Binder design review: a Carnobacteriaceae phage head-tail connector protein

The target is a phage head-tail connector protein from Carnobacteriaceae.

Target sequence: MLTLQDVKLLLGIKSVDRDDLLNLLIKTAETQLMGRLASAGVDAIPDELHYIVVELTVARYNRIGSEGMESESVEGHSAKYRTDDFAPYEKAISAYLTRNTIPKVGVVRFI

Starting minibinder: PSEEERRRREEEERRQRERMRRVLRRMARELEEMMRMAPRIIREELSDPDQSRELIQDVQDVYDQYLRQRAALNQ

Structure prediction before any mutation:
């Protein structure tokens, strides 16, 4: 995956000046998503969920750039990492986990 | 379920947990290096010290959660 290039494309950034910051944000989003996928036992972020890393990184970066302007007027706070950052993706994450988590024995107890 | 089916599911669960331990351990070196570098990167990129402090804490919280999850798998 060319995650940094996807992020830079969406942000309209062509230089390398922000690469260290963007890679840091990418890594933290990847870490959080891998944690949420823990019960599936995957080796890496699945291709179908890769967009979550890209979109979340873009959103977090934009909050840094818009601090004191638009983000404050929207919710009255400007935290870069929000507790609800994964809310838009919960259905996709839950659907993935449902298909890919090894069911415990109790799953079949009512058939 | 049959005893054979229960054993198969338990073995699959054990193998998945082992794979996840390996993944989290492989991530450790990169995360530790990035976390050591993170305060400098953030302070160099963000001029507002309050914004810098908030983002450094956010990043640290992600790493702390990773550490807790890794520790739980080693039990």
């Amino acid at each position: 995956m060319l995650t940094l290039q996807d992020v830079k494309l969406l942000l309209g950034i062509k230089s390398v000046d922000r690469d260290d910051l963007l890679n840091l944000l990418i890594k933290t989003a990847e870490t959080q998503l891998m944690g949420r996928l823990a019960s599936a036992g995957v080796d890496a972020i699945p291709d179908e969920l890769h967009y979550i890393v890209v979109e979340l990184t873009v959103a977090r970066y934009n909050r840094i750039g818009s601090e004191g302007m638009e983000s404050e007027s929207v919710e009255g706070h400007s935290a870069k990492y929000r507790t609800d950052d994964f809310a838009p993706y919960e259905k996709a994450i839950s659907a993935y986990l449902t298909r890919n988590t090894i069911p415990k024995v109790g799953v079949v107890r009512f058939i | 379920p049959s005893e054979e089916e229960r054993r198969r599911r338990e073995e699959e669960e054990r193998r998945q947990r082992e794979r996840m331990r390996r993944v989290l351990r492989r991530m450790a070196r990169e995360l530790e290096e990035m976390m050591r570098m993170a305060p400098r990167i953030i302070r160099e990129e963000l001029s507002d010290p309050d914004q810098s402090r908030e983002l450094i804490q956010d990043v640290q919280d992600v790493y702390d959660q990773y550490l807790r999850q890794r520790a739980a798998l080693n039990q």

All structures and outcomes described here are computed predictions, and none has been verified by measurement.

1. Replacing binder valine 23 with serine is predicted to be harmful, so the starting design remains the current lead. Val23, in the binder's first helix, rests against target Asp43, which serine only grazes. Binder Gln51 also leaves target Glu67, and binder Gln69 loses its hydrogen bond to the backbone of target Gly35. Serine may be too small to fill this site.

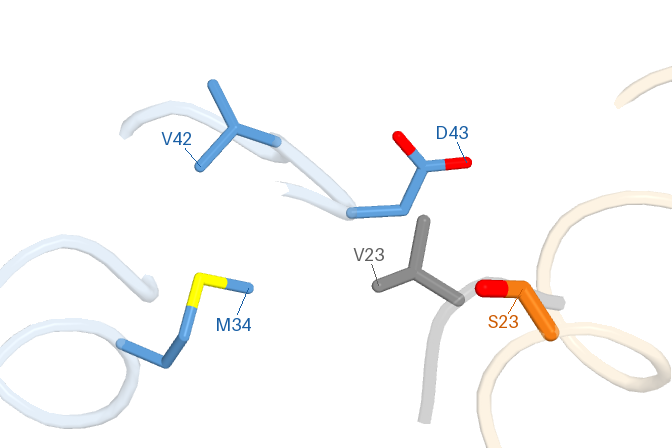
Binder valine 23 (gray) to serine (orange), with target Met34, Val42 and Asp43 in blue. Throughout, dashed lines are the polar contacts of just the one model drawn; the text counts only contacts that most of the models share.

2. Binder methionine 34 to glutamate, in the first helix, is predicted to be very harmful. Methionine lies across target Asn23, Leu24 and Lys27, whereas glutamate keeps only Lys27 and forms no salt bridge with it. The likely cost is the loss of nonpolar cover for target Leu24, which a negative charge near the lysine does not repay.

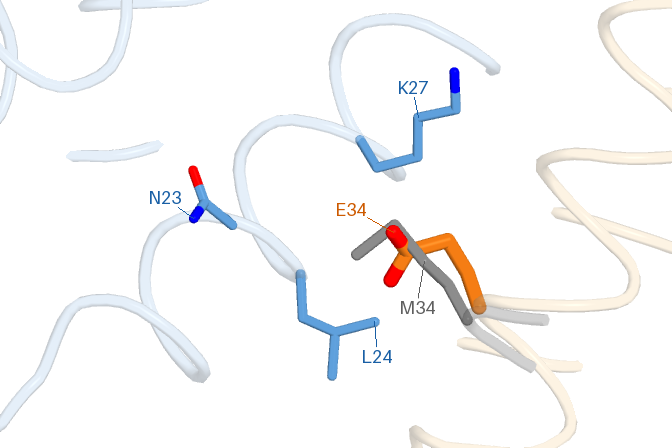
Binder methionine 34 to glutamate, beside target Asn23, Leu24 and Lys27.

3. Severe harm is predicted for binder isoleucine 41 to asparagine. In the current lead, this residue late in the first helix touches target Asp20 and Leu21. The variant cannot be placed reliably on the target, so its contacts are unknown. A polar amide may be a poor substitute for branched hydrocarbon next to a leucine.

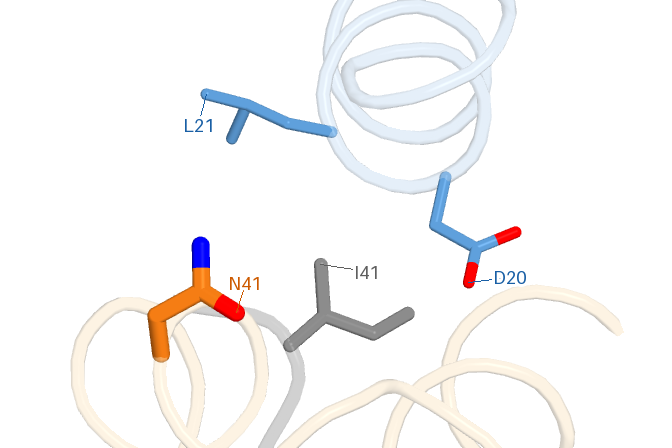
Binder isoleucine 41 to asparagine, with the variant superimposed on the current lead's pose near target Asp20 and Leu21.

4. Changing binder leucine 31 to alanine, in the first helix, is predicted to be highly harmful. Leucine leans on target Lys27, while alanine has no lasting contact, and the binder shifts. Binder Arg22 gains a salt bridge to target Asp43, but binder Ala38 and Ile42 leave target Leu24, and binder Glu45 leaves target Leu21. Leucine's bulk may help seat the helix in this pose.

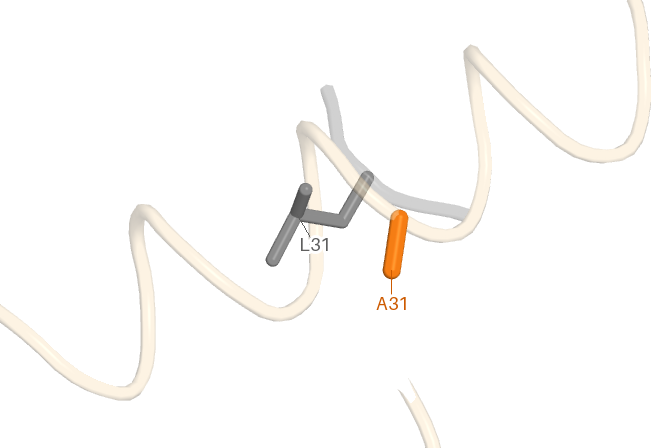
Binder leucine 31 to alanine, with the old binder superimposed on the new pose and no target residue near enough to draw.

5. The variant with binder methionine 34 to serine is predicted to be very harmful. Serine only brushes target Leu24 and Lys27 and no longer reaches Asn23, and binder Val59 comes away from target Thr28. Together with the glutamate result, this suggests that the position needs both length and nonpolar character.

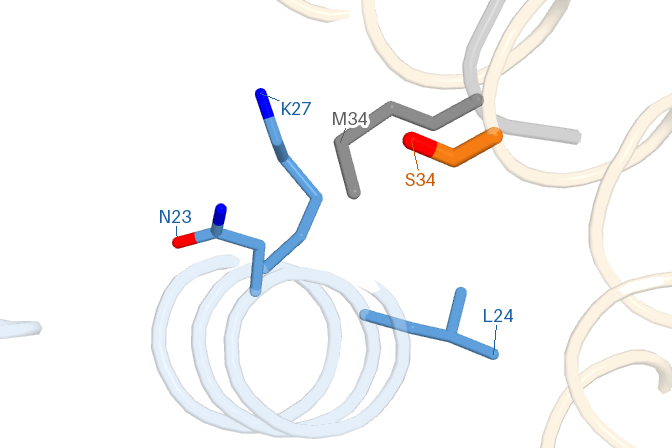
Binder methionine 34 to serine, with target Asn23, Leu24 and Lys27.

6. In the second helix, binder leucine 55 to alanine is predicted to be severely harmful. Leucine nestles against target Ile64, Lys80 and Tyr81, and alanine holds none of them. The salt bridge from binder Glu54 to target Lys80 also disappears, as does the hydrogen bond from binder Asp58 to the backbone of target Tyr81. The leucine probably anchors its polar neighbours.

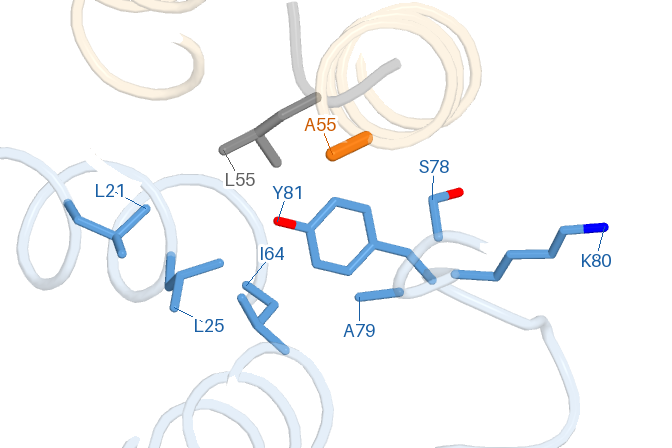
Binder leucine 55 to alanine, among target residues including Leu21, Ile64, Lys80 and Tyr81.

7. Binder glutamine 69 to histidine, late in the second helix, is predicted to do considerable harm. Histidine still touches target Gly35 but lacks glutamine's hydrogen bond to its backbone. Farther off, binder Leu31 leaves target Lys27, and binder Glu54 loses its salt bridge to target Lys80. The rigid ring may fit awkwardly, though the local contacts alone do not explain so large an effect.

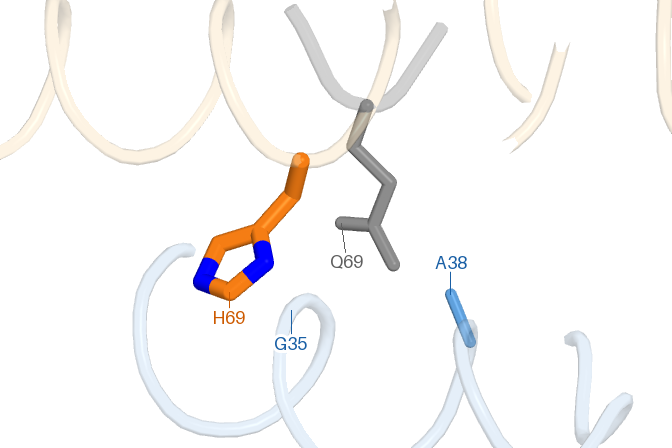
Binder glutamine 69 to histidine, next to target Gly35 and Ala38.

8. The replacement of binder valine 62 with glutamate is predicted to be highly harmful. Valine sits midway along the second helix, against target Thr28, Thr31, Gln32 and Tyr81. No dependable arrangement emerges for the variant. A longer, charged side chain is plausibly hard to accommodate in such a close-fitting, uncharged patch.

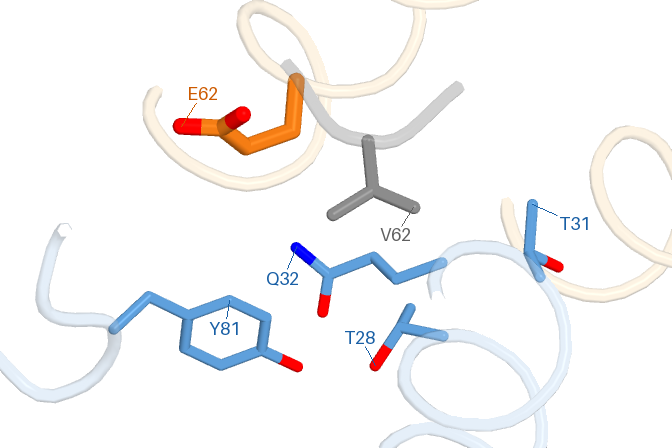
Binder valine 62 to glutamate, with the variant overlaid on the current lead's pose beside target Thr28, Thr31, Gln32 and Tyr81.

9. Binder valine 23 to phenylalanine is predicted to be harmful. The ring keeps the contact with target Asp43 and reaches target Met34 as well, but binder Gln69 loses its hydrogen bond to target Gly35. Since serine also does harm, the site may prefer a side chain of about valine's size.

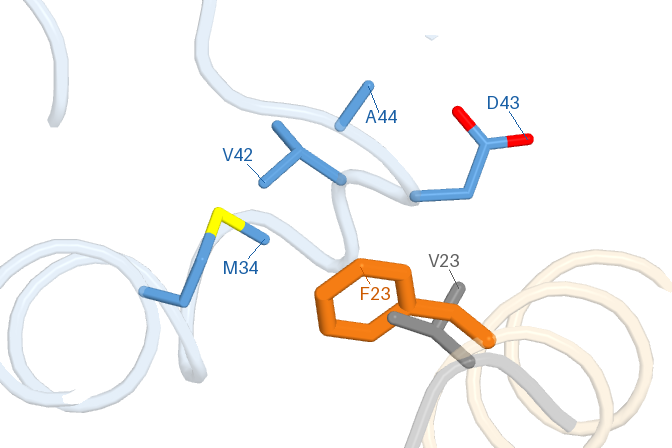
Binder valine 23 to phenylalanine, with target Met34, Val42, Asp43 and Ala44.

10. Binder methionine 20 to leucine, in the first helix, is predicted to be harmless but no improvement, and it is not carried forward. Methionine touches target Ala38 and Gly41, while leucine keeps only Ala38. The contact with the glycine appears dispensable when a similar nonpolar side chain remains.

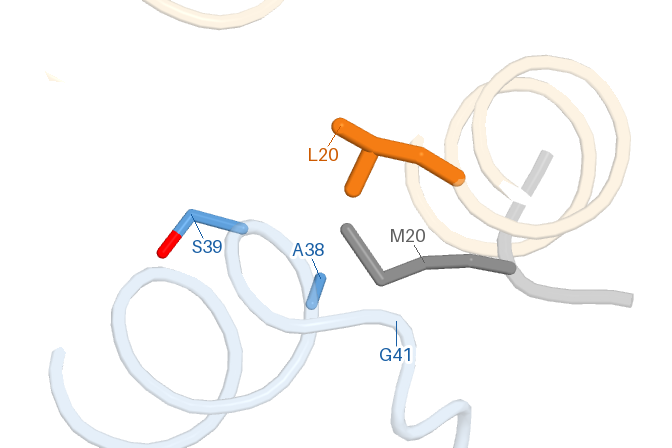
Binder methionine 20 to leucine, near target Ala38, Ser39 and Gly41.

11. A harmful effect is predicted for binder valine 23 to tryptophan. The indole spreads over target Met34 and Ala38 in addition to valine's partner, Asp43. These contacts do not explain the setback, but as with phenylalanine, covering more of the target fails to improve the design.

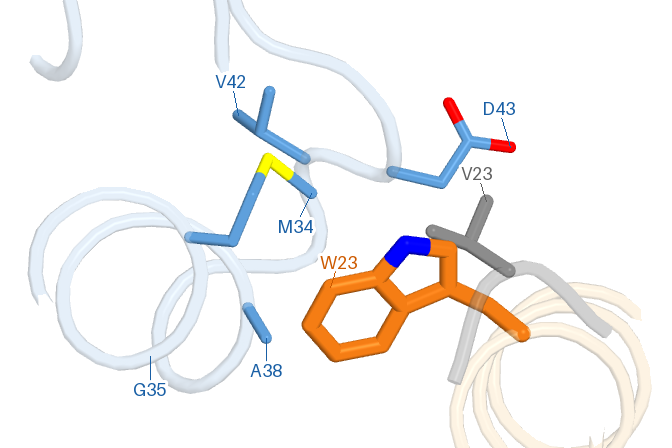
Binder valine 23 to tryptophan, with target Met34, Gly35, Ala38, Val42 and Asp43.

12. Changing binder isoleucine 41 to phenylalanine is predicted to be very harmful. Where isoleucine meets target Asp20 and Leu21, the variant has no trustworthy placement to inspect. Both an amide and an aromatic ring fare badly, so shape probably matters here as well as hydrophobicity.

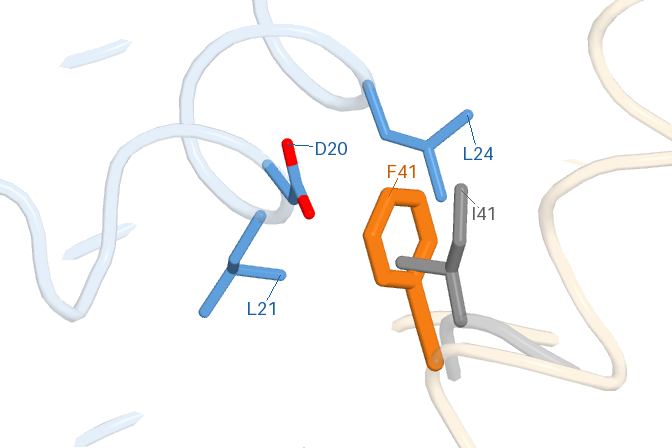
Binder isoleucine 41 to phenylalanine, beside target Asp20, Leu21 and Leu24.

13. Binder valine 62 to threonine is predicted to be helpful, and this variant becomes the current lead. Threonine stays against target Thr31 and Gln32, gives up Thr28 and Tyr81, and adds a hydrogen bond to Gln32. Its hydroxyl probably suits that amide because it comes in valine's compact shape, without glutamate's charge. The binder also shifts: its Gln16 bonds to the backbone of target Ser39, its Arg19 meets target Gly41, and its Val23 reaches target Ala38. Binder Met20, Leu31 and Ala38 release target Ala38, Lys27 and Leu24, respectively, so the benefit may reflect the whole rearrangement.

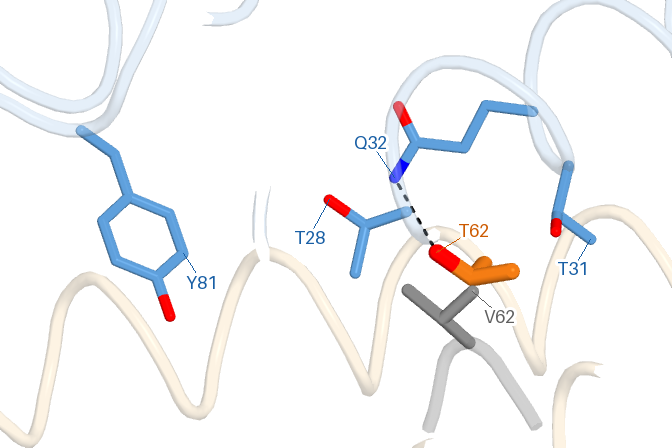
Binder valine 62 to threonine, with target Thr28, Thr31, Gln32 and Tyr81.

14. Early in the second helix, binder glutamine 51 to tyrosine is predicted to be severely harmful. In the current lead, glutamine lies against target Ile64 and Gly68. Tyrosine keeps Ile64 but trades Gly68 for Glu67, while binder Asp50 leaves target Glu67 and binder Glu30 leaves target Thr31. The ring may be too bulky to settle where glutamine does.

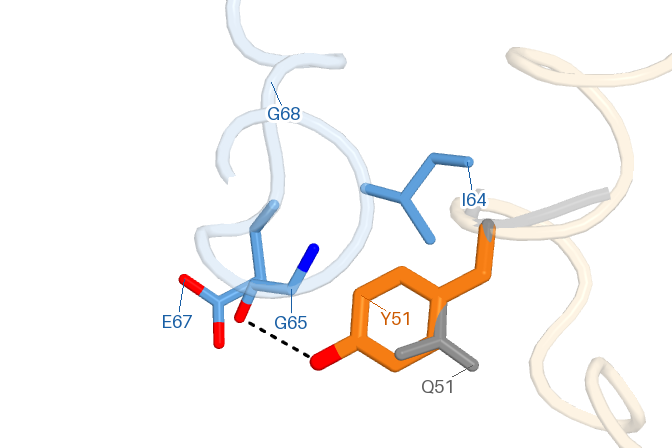
Binder glutamine 51 to tyrosine, near target Ile64, Gly65, Glu67 and Gly68.

15. Binder glutamine 51 to leucine is predicted to be very harmful. Leucine touches target Ile64, Glu67 and Tyr81 but, like tyrosine, loses Gly68. The first helix regains contacts with target Leu21 and Leu24 while giving up those that binder Gln16, Arg19 and Val23 acquired in variant 13. Both results suggest that a slender polar side chain best supports this pose.

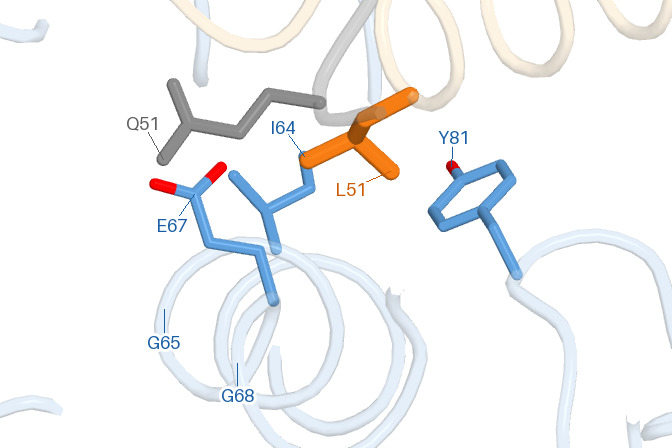
Binder glutamine 51 to leucine, with target Ile64, Gly65, Glu67, Gly68 and Tyr81.

16. Harm is predicted for binder arginine 19 to glutamine, in the first helix. Either side chain touches target Gly41. Binder Met20 returns to target Ala38, but binder Gln16 loses its hydrogen bond to the backbone of target Ser39. Arginine may help position this stretch of helix against the target's loop.

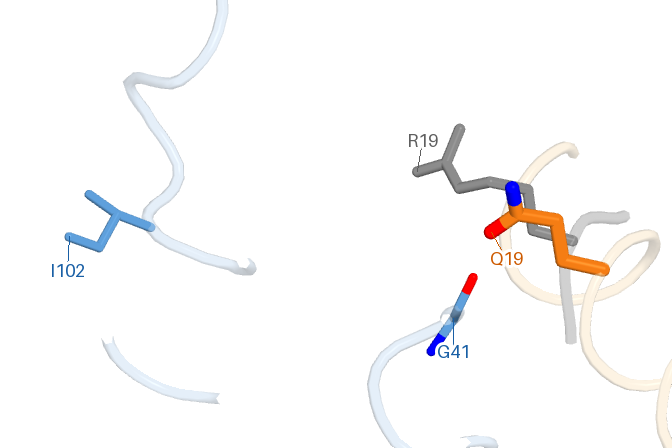
Binder arginine 19 to glutamine, beside target Gly41 and Ile102.

17. Changing binder glutamine 57 to arginine, in the second helix, is predicted to be harmful. Neutral glutamine rests against target Arg82, whereas the replacement brings a positive charge close to it, making repulsion a likely cause. Binder Asp50 and Glu54 also lose their packing against target Glu67.

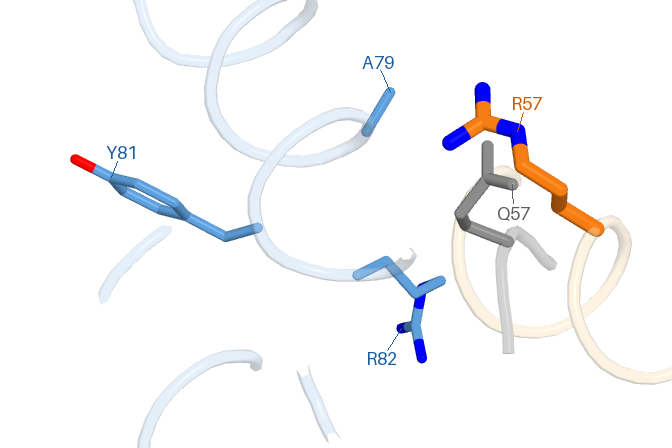
Binder glutamine 57 to arginine, with target Ala79, Tyr81 and Arg82.

18. Binder glutamine 69 to leucine is predicted to be helpful, and it joins Thr62 in the current lead. Glutamine touches target Gly35 and Ala38 and bonds to the Gly35 backbone, while leucine settles against target Ser39 instead. On the neighbouring helix, binder Gln16 now meets target Gly41, and binder Arg19 bonds to that glycine's backbone and touches target Asp43. Glutamine's hydrogen bond is evidently dispensable in this pose, and leucine may let both helices fit better near the loop.

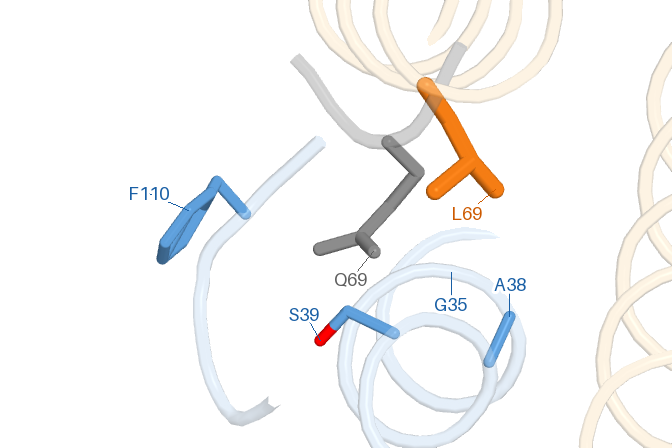
Binder glutamine 69 to leucine, near target Gly35, Ala38, Ser39 and Phe110.

19. Binder arginine 26 to threonine, in the first helix, is predicted to be essentially neutral, and the current lead keeps its arginine. Threonine makes firmer contact with target Met34, which arginine only skims, but binder Gln16 leaves target Gly41. The gain and the loss may cancel.

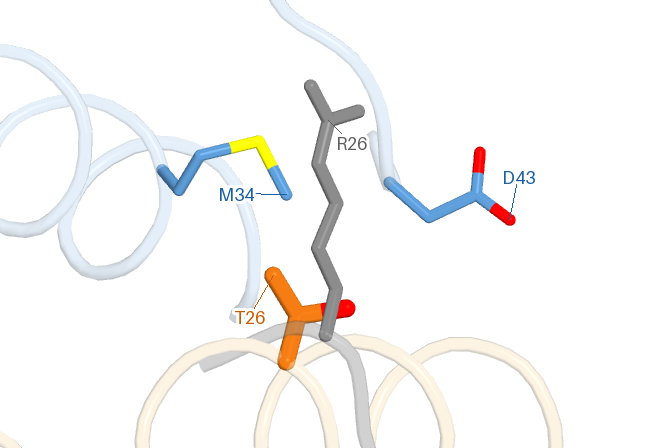
Binder arginine 26 to threonine, with target Met34 and Asp43.

The best design overall is variant 18, which combines valine 62 to threonine with glutamine 69 to leucine. It is predicted to improve on the start, and its interface is modelled with confidence.

Final sequence: PSEEERRRREEEERRQRERMRRVLRRMARELEEMMRMAPRIIREELSDPDQSRELIQDVQDTYDQYLRLRAALNQ

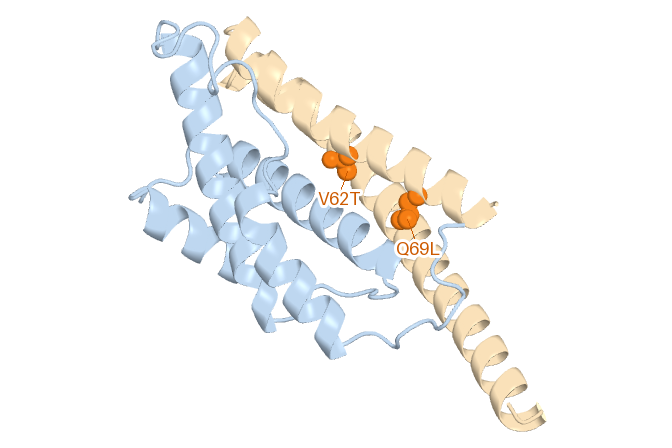
The final complex, with the target in pale blue, the binder in pale orange and the side chains that differ from the start as orange spheres.

For this target, the predictions favor nonpolar side chains over its Leu21 and Leu24 patch: a long methionine at binder position 34, a branched isoleucine at 41 and a leucine at 55. Binder Leu31 also matters in the starting pose, although it later leaves the target. All of these positions were varied only before the shift that accompanies Thr62.

Along the binder's second helix, the predictions favor glutamine at 51, which in the final model bonds to the backbone of target Ile64, and neutral glutamine at 57 rather than arginine. They prefer a compact threonine at 62, facing target Gln32, and leucine at 69, against target Ser39. On the first helix, they favor arginine at 19 and valine at 23 beside the target's Gly41 to Asp43 loop, while positions 20 and 26 tolerate the replacements tried. Modelled salt bridges link binder Arg22, Glu30, Arg40, Glu45 and Asp58 to target Asp43, Lys27, Asp20, Arg18 and Arg60, respectively, and binder Glu54 to target Arg63 and Arg82, but no variant tests them directly.

The predictions argue against shrinking the binder's large nonpolar anchors or making them polar, against rings at positions 23, 41, 51 and 69, and against serine at 23, leucine at 51, glutamate at 62 or a positive charge facing target Arg82. A side chain that fits its site appears to be worth more than one that simply touches more of the target.